# Designing a minibinder against a DUF5615 protein

A tryptophan near the end of the chain, with its broad aromatic ring, was the most distinctive residue of the site on this target, a DUF5615 domain-containing protein from Halobacteria. Around it lay a second tryptophan, a tyrosine, a glutamine and several acidic side chains.

Target sequence: MSKLLLDEHVSRICEHVLRDRGFDVSQAKDRFGEYTTDEELLQWCDRNDVVLVSNNARDFELLHRKTDHAGLLIYYDQSLPDDDPEGFARTVEEVFEQYGAEELRDEYVEIDTWYEWLQD

Starting binder sequence: NEKEEKAIISSLLKEAKAIMKKKKGGGAKAKKVPILYKKFKKAKGGELEEIIEELEETIEALQ

Predicted complex (target, then binder):
């Protein structure tokens, strides 16, 4: 079962939809303290083979260049998981299917690009 | 001829999508298709021929 860690900004509705599609989903705010750094989150994900989903492109783009990880799925449109949780989840599922589970390690994936292409 | 190039790109993108629907697990090669789609949407004259070449290479690699 593919494992996801969601940034604190991703809604509970989106979390539920992702679980319905077969993902093992956790929210960062449920597992980690308020002061846990982005680097600490990503290091935990690396050790546990968890893919991180976040809107914080700036910080994670920098960390992606410096740190091994199990995969980063980044969305730039902050409203996307709230406005279209089903489409967001479908996009995440397609990324896993197209990459293959082992091929997401150390990859930085722009969810918005995949979402736009799949909708067209 | 820009109009013809756009038609070729649209056809190649449709072909790539069909291949990806049938054959999963392309890995990092598969990501090139959404990237080239985004490039096409933003492309200006002169860029289309390169997009065609990259799409043809990507389709061949996916098969």
């Amino acid at each position: 079962m593919s494992k996801l860690l969601l940034d604190e900004h991703v809604s509970r509705i989106c979390e539920h939809v992702l679980r319905d599609r077969g993902f093992d989903v956790s929210q960062a705010k449920d597992r980690f303290g308020e002061y846990t750094t982005d680097e600490e989150l990503l290091q935990w994900c690396d050790r546990n083979d968890v893919v991180l989903v976040s809107n914080n492109a700036r910080d994670f783009e920098l960390l992606h260049r410096k740190t091994d990880h199990a995969g980063l799925l980044i969305y730039y449109d902050q409203s996307l998981p709230d406005d279209d949780p089903e489409g967001f989840a479908r996009t995440v599922e397609e990324v896993f299917e197209q990459y293959g589970a082992e091929e997401l390690r150390d990859e930085y994936v722009e969810i918005d690009t995949w979402y736009e292409w799949l909708q067209d | 001829n820009e109009k013809e190039e756009k038609a070729i790109i649209s056809s190649l993108l449709k072909e790539a999508k069909a291949i990806m629907k049938k054959k999963k697990g392309g890995g990092a090669k598969a990501k090139k298709v959404p990237i080239l789609y985004k490039k096409f949407k933003k492309a200006k004259g002169g860029e289309l021929e390169e997009i065609i070449e990259e799409l043809e290479e990507t389709i061949e690699a996916l098969q």

All structures and outcomes described here came from computational prediction, and none was measured.

The binder had 63 residues, so every higher number below belongs to the target. In the starting design, K17 and M20 of helix 1 and V33, P34 and Y37 of helix 2 surrounded that tryptophan, W117. The glycine-rich loop between these helices hydrogen-bonded to the target's backbone from E97 to Y99. Each candidate was made from the best design so far and compared with it.

## 1. M20Y and Y37I

The calculation strongly disfavored M20Y with Y37I. M20 had rested against the target's Q98, W114 and W117, and Y37 against E116, W117 and D120. The variant could not be placed reliably, so its contacts were unknown. A rigid ring may have fitted poorly where methionine could flex, and isoleucine could not supply tyrosine's side-chain hydrogen bonding.

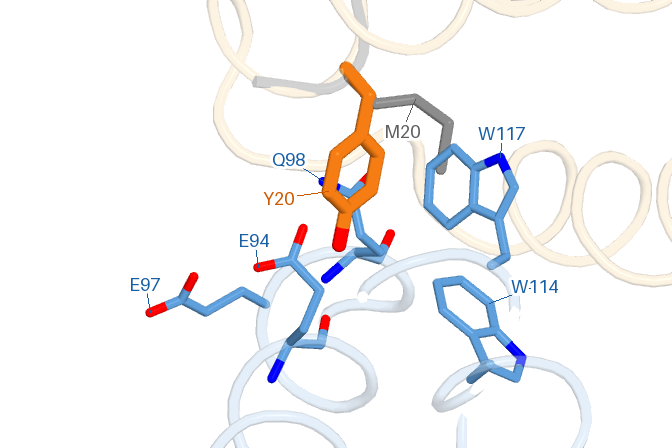
M20Y laid onto the earlier pose, with the old side chain gray, the new one orange, and target residues including Q98, W114 and W117 blue. Here and below, any dashes link polar atoms that lie close in one sampled model; a bond that most other predictions lack is treated as absent in the text.

## 2. E5N and K24P

E5N with K24P was favored, and both were carried forward. Position 5, in helix 1, made no lasting contact with either side chain. In the loop, P24 gave up lysine's salt bridges to the target's E94 and E97 but still leaned on E97. Proline restricts the backbone and may have steadied the loop, although it was not tested alone.

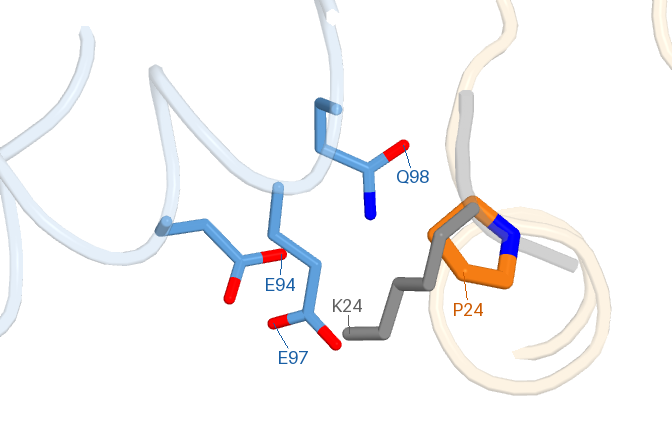
K24P beside the target's E94, E97 and Q98.

## 3. K17I

K17I was strongly disfavored. The lysine had lain against the target's W117 and hydrogen-bonded to the backbone of W117 and D120, whereas the variant had no dependable placement. Lysine combines a greasy stem with a tip that donates hydrogen bonds, and isoleucine probably suffered for lacking that tip.

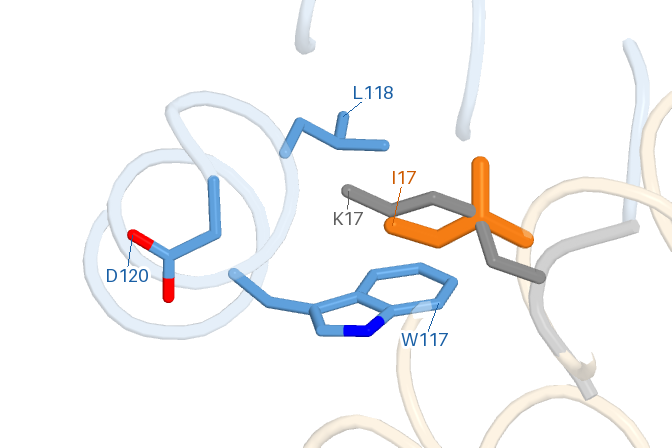
K17I with the target's W117, L118 and D120.

## 4. K38Q and K41H

Two helix 2 substitutions, K38Q and K41H, were disfavored by a wide margin. Q38 kept the contact with the target's T113 and added a hydrogen bond to it. K41 had formed a salt bridge with E116, while H41 only grazed D120. Removing two positive charges beside an acidic surface plausibly outweighed the new bond.

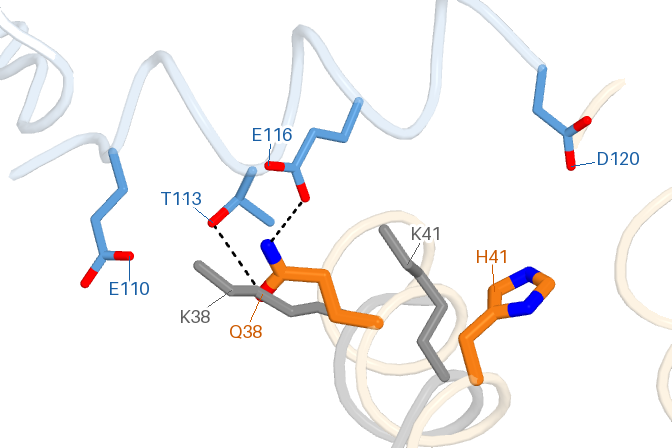
K38Q and K41H with the target's E110, T113, E116 and D120.

## 5. G25Y and K38T

The calculation came out heavily against G25Y with K38T. In the loop, Y25 reached the target's G100 and kept the backbone bond to Q98 but lost the one to E97. T38 only brushed T113 and E116. Although the binder's L13 gained contact with W117, M20 left that ring and K17 lost its hydrogen bonds, suggesting a disturbance well beyond the substituted positions.

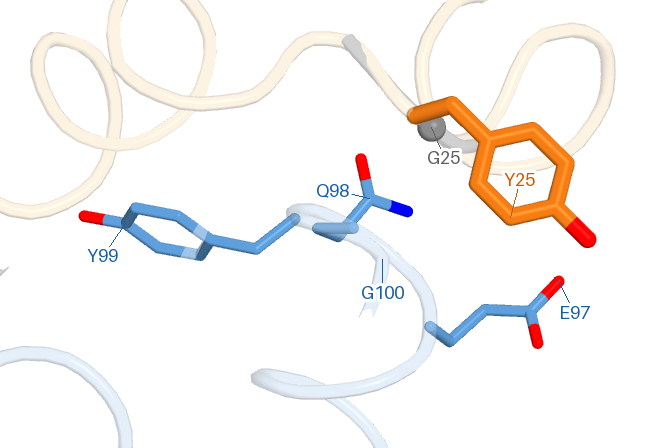
G25Y alongside the target's E97, Q98, Y99 and G100.

## 6. M20E and G26Q

M20E with G26Q was strongly disfavored. No trustworthy arrangement emerged to show what became of M20's contacts or of G26's backbone bond to the target's Q98. Burying a negative charge against two tryptophans could have been costly, as could losing glycine's freedom in the loop.

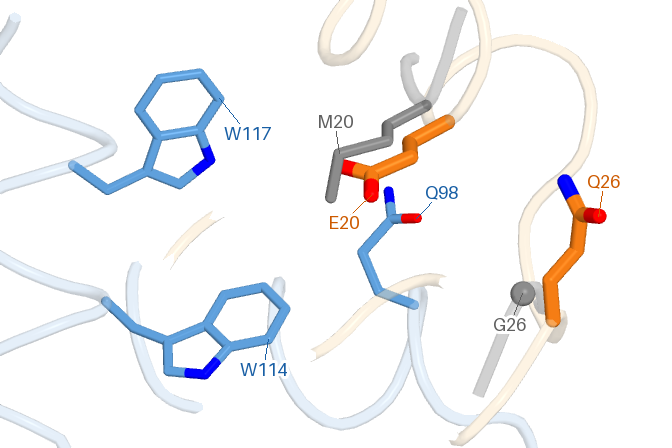
M20E and G26Q with the target's Q98, W114 and W117.

## 7. K17Y and A30S

Combining K17Y with A30S gave a heavily disfavored candidate. The binder sat differently, with Y17 against the target's Q98 instead of W117. In helix 2, S30 lost alanine's faint contacts with Q98 and W114. The loss of lysine's hydrogen bonds was a likely cause, though serine may have contributed.

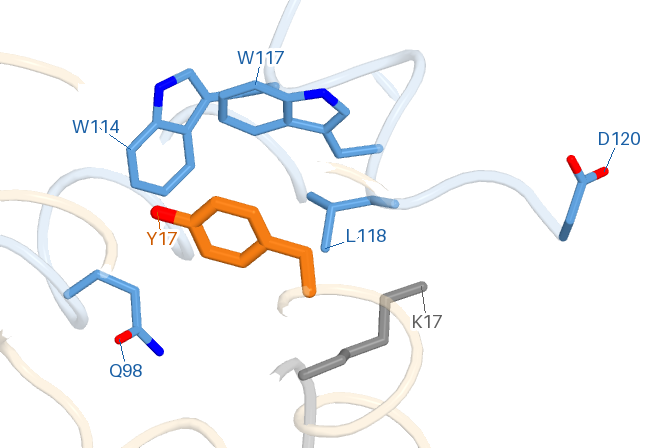
K17Y with target residues including Q98, W117 and D120.

## 8. P24K and G27K

P24K with G27K was disfavored. Restoring K24 recovered the salt bridges to the target's E94 and E97, but K27 hardly reached Q98, where glycine had made a backbone hydrogen bond. Extra positive charge apparently did not compensate for changes to the loop's shape.

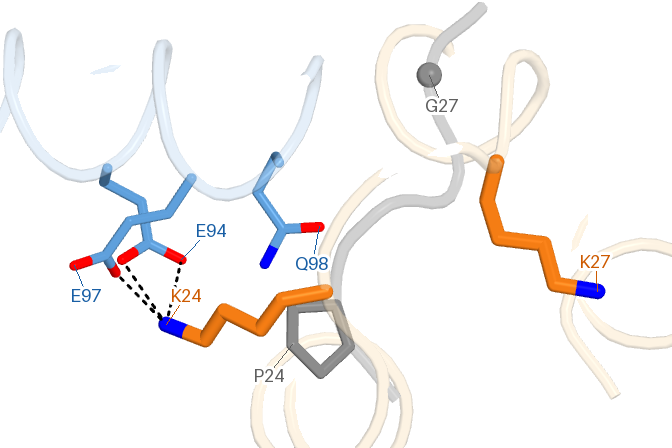
G27K and P24K near the target's E94, E97 and Q98, with the old binder laid onto the new pose.

## 9. K17I and G25D

The calculation strongly disfavored K17I with G25D. The binder shifted, putting I17 against the target's E94 and L118, and D25 kept neither of glycine's backbone bonds to E97 and Q98. K17I had already caused a large drop alone, so the aspartate's share was unclear.

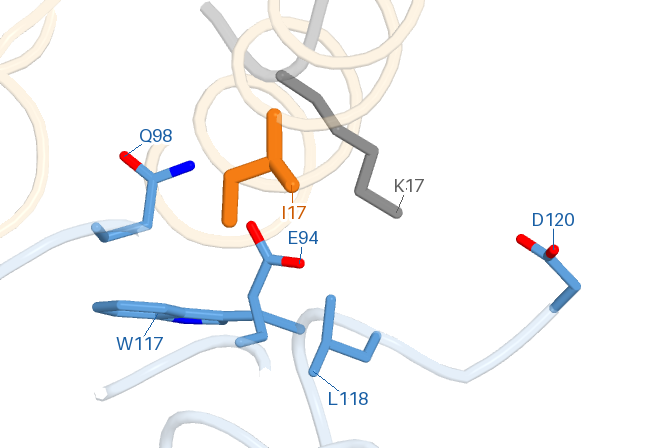
K17I with target residues including E94, W117 and L118.

## 10. P24L and K31M

P24L with K31M was disfavored by a large margin. L24 only skimmed the target's E97 and Q98. In helix 2, M31 kept the contact with Y99 and added W114, but lost lysine's salt bridge to E107. Elsewhere L13 met W117, while K17 lost its bond to that residue, M20 left its ring and Y37 left E116. The added hydrophobic contacts seemed a poor exchange.

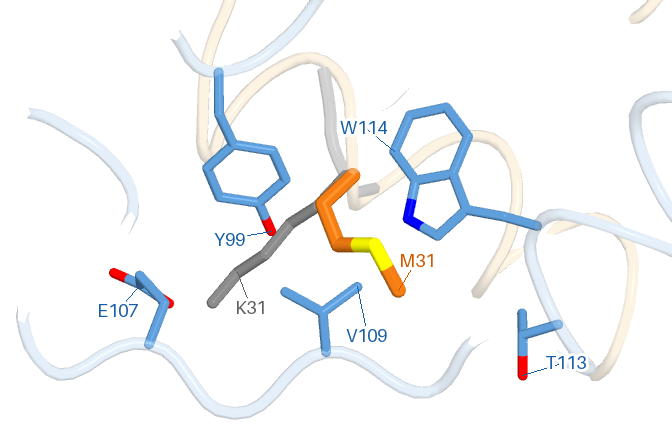
K31M among target residues including Y99, E107 and W114.

## 11. A28S and Y37W

The calculation favored A28S with Y37W, and this became the best design so far. In the loop, S28 made glancing contacts with the target's Y99, E103 and E107, which alanine had lacked. W37 kept tyrosine's contacts with E116, W117 and D120, including the hydrogen bond to D120, while P34 lost touch with T113. Tryptophan is also an aromatic hydrogen-bond donor, which probably suited it to the position, but either substitution could have supplied the gain.

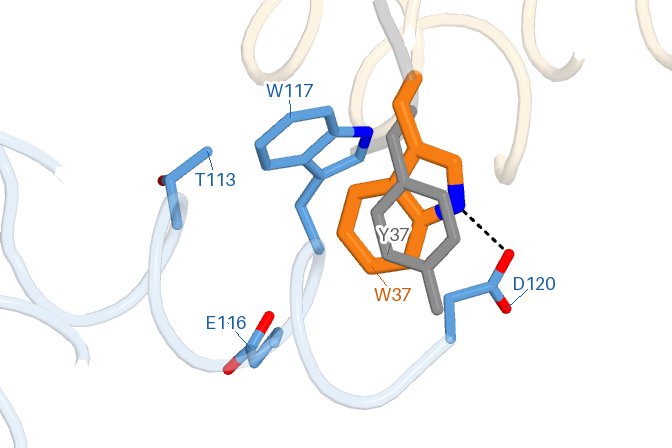
Y37W with the target's T113, E116, W117 and D120.

## 12. N1S

N1S was essentially neutral and was not kept. Neither asparagine nor serine at the start of the binder engaged the target steadily.

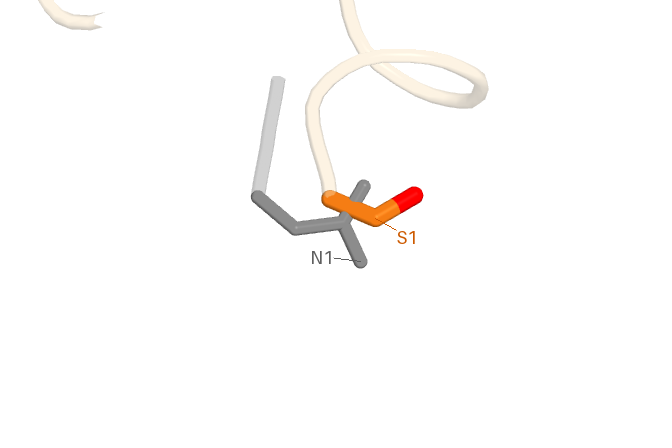
N1S, with no target residue near enough to draw.

## 13. I19L

The calculation was indifferent to I19L, so isoleucine stayed. Although next to M20 in helix 1, position 19 made no persistent target contact with either side chain. Consecutive residues in a helix point in different directions.

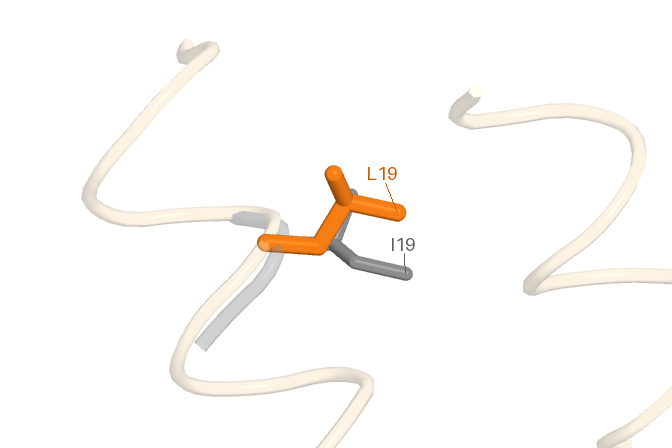
I19L, with no target residue within drawing range.

## 14. G27H

G27H was disfavored. Glycine's backbone bond to the target's Q98 gave way to a marginal contact, and the binder's G25 also lost its bond to Q98. This single substitution suggested that the loop needed a conformation more accessible to glycine, consistent with candidate 8.

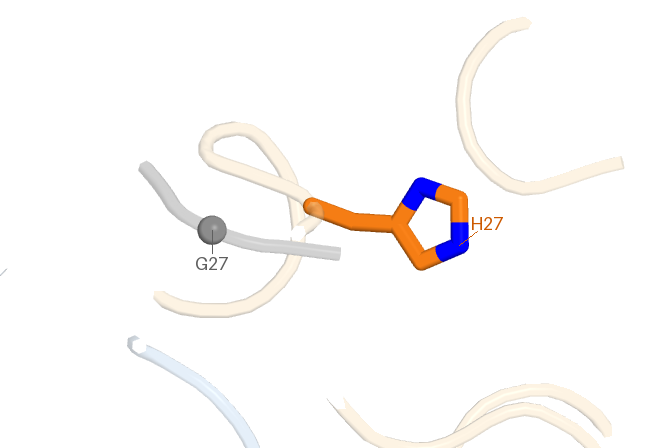
G27H, with the old binder laid onto the new pose and no target residue near enough to draw.

## 15. E57D

E57D made little difference and was set aside. It shortened an acidic side chain in helix 3 that had no regular contact with the target before or after.

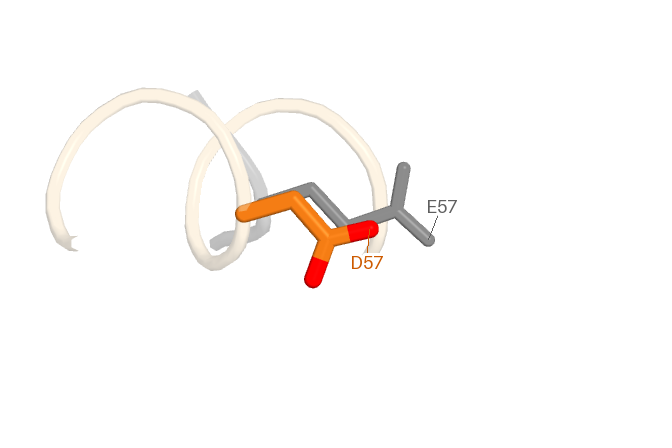
E57D, with no target residue close enough to show.

## 16. P34V and W37V

P34V with W37V was strongly disfavored. V34 still met the target's W114 and W117 and added T113, but V37 retained only W117, losing E116 and D120. New salt bridges joined K38 to E110 and K41 to E116, while K38 left T113 and G25 lost its bond to Q98. Valine's short reach and lack of a donor at position 37 offered one explanation, though the pair changed together.

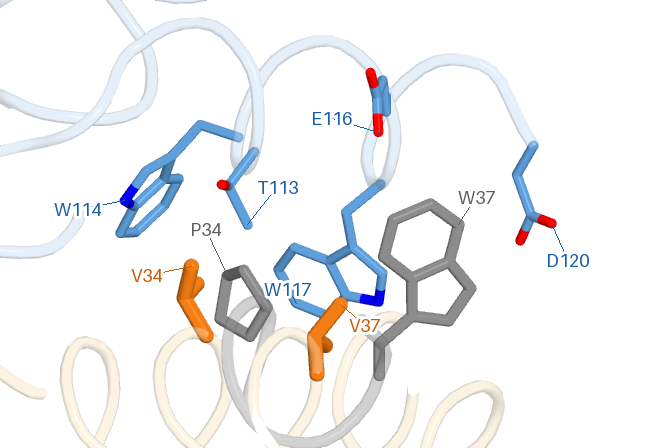
P34V and W37V with the target's T113, W114, E116, W117 and D120.

## 17. K17R

The calculation disfavored K17R. Arginine still lay against the target's W117 and bonded to its backbone, but a salt bridge to D120 replaced the bond to that residue's backbone. Positive charge alone seemed insufficient, and lysine's compact tip may have fitted the backbone oxygens better.

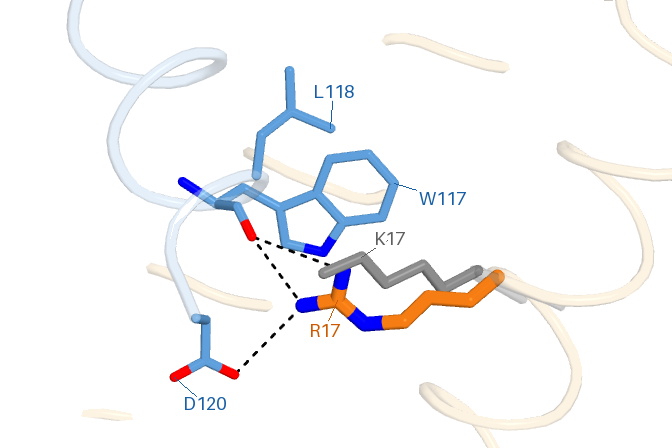
K17R beside the target's W117, L118 and D120.

## 18. P34I and I35S

P34I with I35S, both in helix 2, was disfavored. I34 kept proline's contacts with both target tryptophans, and S35 lost a faint contact with T113. Elsewhere L13 reached W117, W37 reached T113 and K38 paired with E110, but M20 left W114, W37 no longer rested on D120 and G25 lost its bond to Q98. Replacing proline may have reshaped the helix, but these mixed changes gave no clear cause.

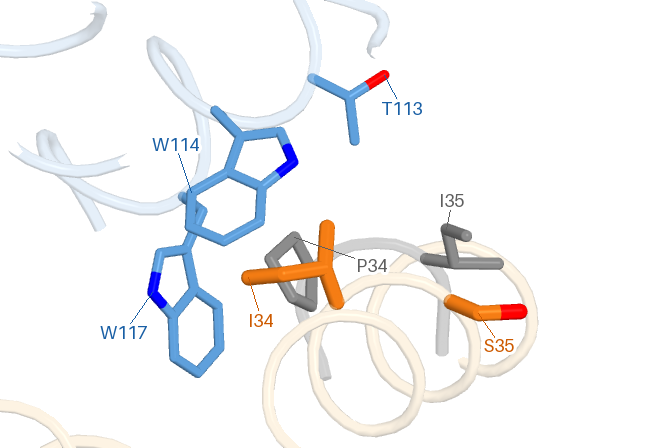
P34I and I35S with the target's T113, W114 and W117.

## 19. W37H

W37H was favored by the calculation and was kept. Histidine preserved the contacts with the target's E116, W117 and D120 and the hydrogen bond to D120. In addition, K17 gained a bond to the backbone of L118, P34 regained T113 and K38 formed a salt bridge with E110. The smaller ring may have let its neighbors settle closer while retaining the polar, aromatic character that valine and isoleucine lacked.

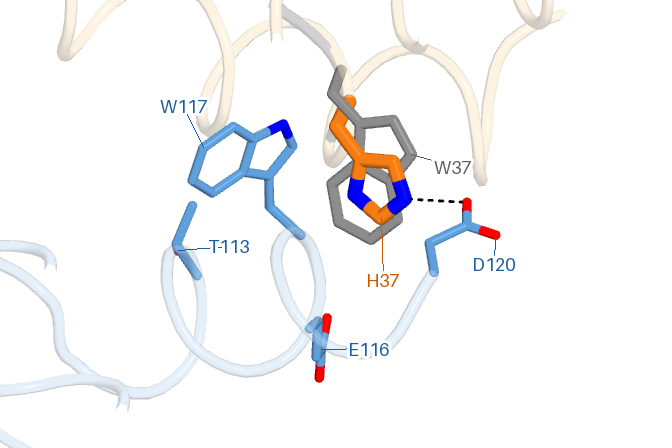
W37H with the target's T113, E116, W117 and D120.

## The final design and what the target wants

Candidate 19 was the best overall. It carried E5N, K24P, A28S and Y37H, the last reached by way of tryptophan. The calculation strongly favored it over the start, and its interface was predicted with confidence.

Final binder sequence: NEKENKAIISSLLKEAKAIMKKKPGGGSKAKKVPILHKKFKKAKGGELEEIIEELEETIEALQ

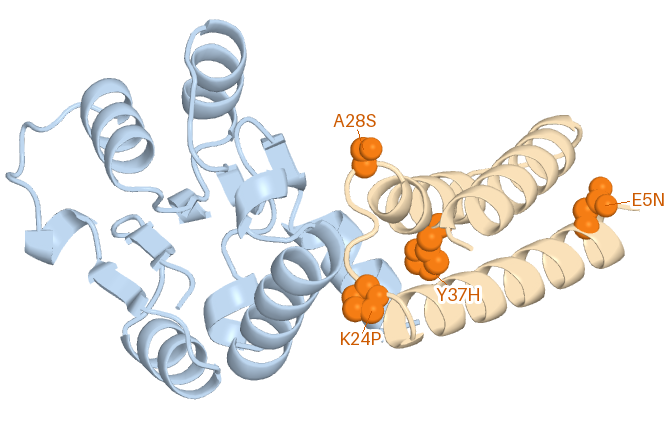
The final complex, with the target pale blue, the binder pale orange and side chains that differ from the start as orange spheres.

The predictions favored a binder that enclosed the target's W117 and hydrogen-bonded around it. That meant lysine at position 17 to reach the target's backbone, and a ring capable of hydrogen bonding at 37, with histidine the best tried. M20, V33 and P34 supplied the nonpolar contacts, although M20 and P34 were replaced only in paired substitutions and V33 never was.

They also favored glycines at 25 to 27 for backbone pairing around the target's Q98, preceded by proline at 24. In the final model, lysines at 21, 31 and 38 met the acidic E94, E107 and E110.

The clearest predicted changes to avoid were replacing K17 or G27. Paired substitutions also argued against side chains at 25 and 26, branched aliphatic residues at 34 and 37, and removing the helix 2 lysines that faced the target's acids.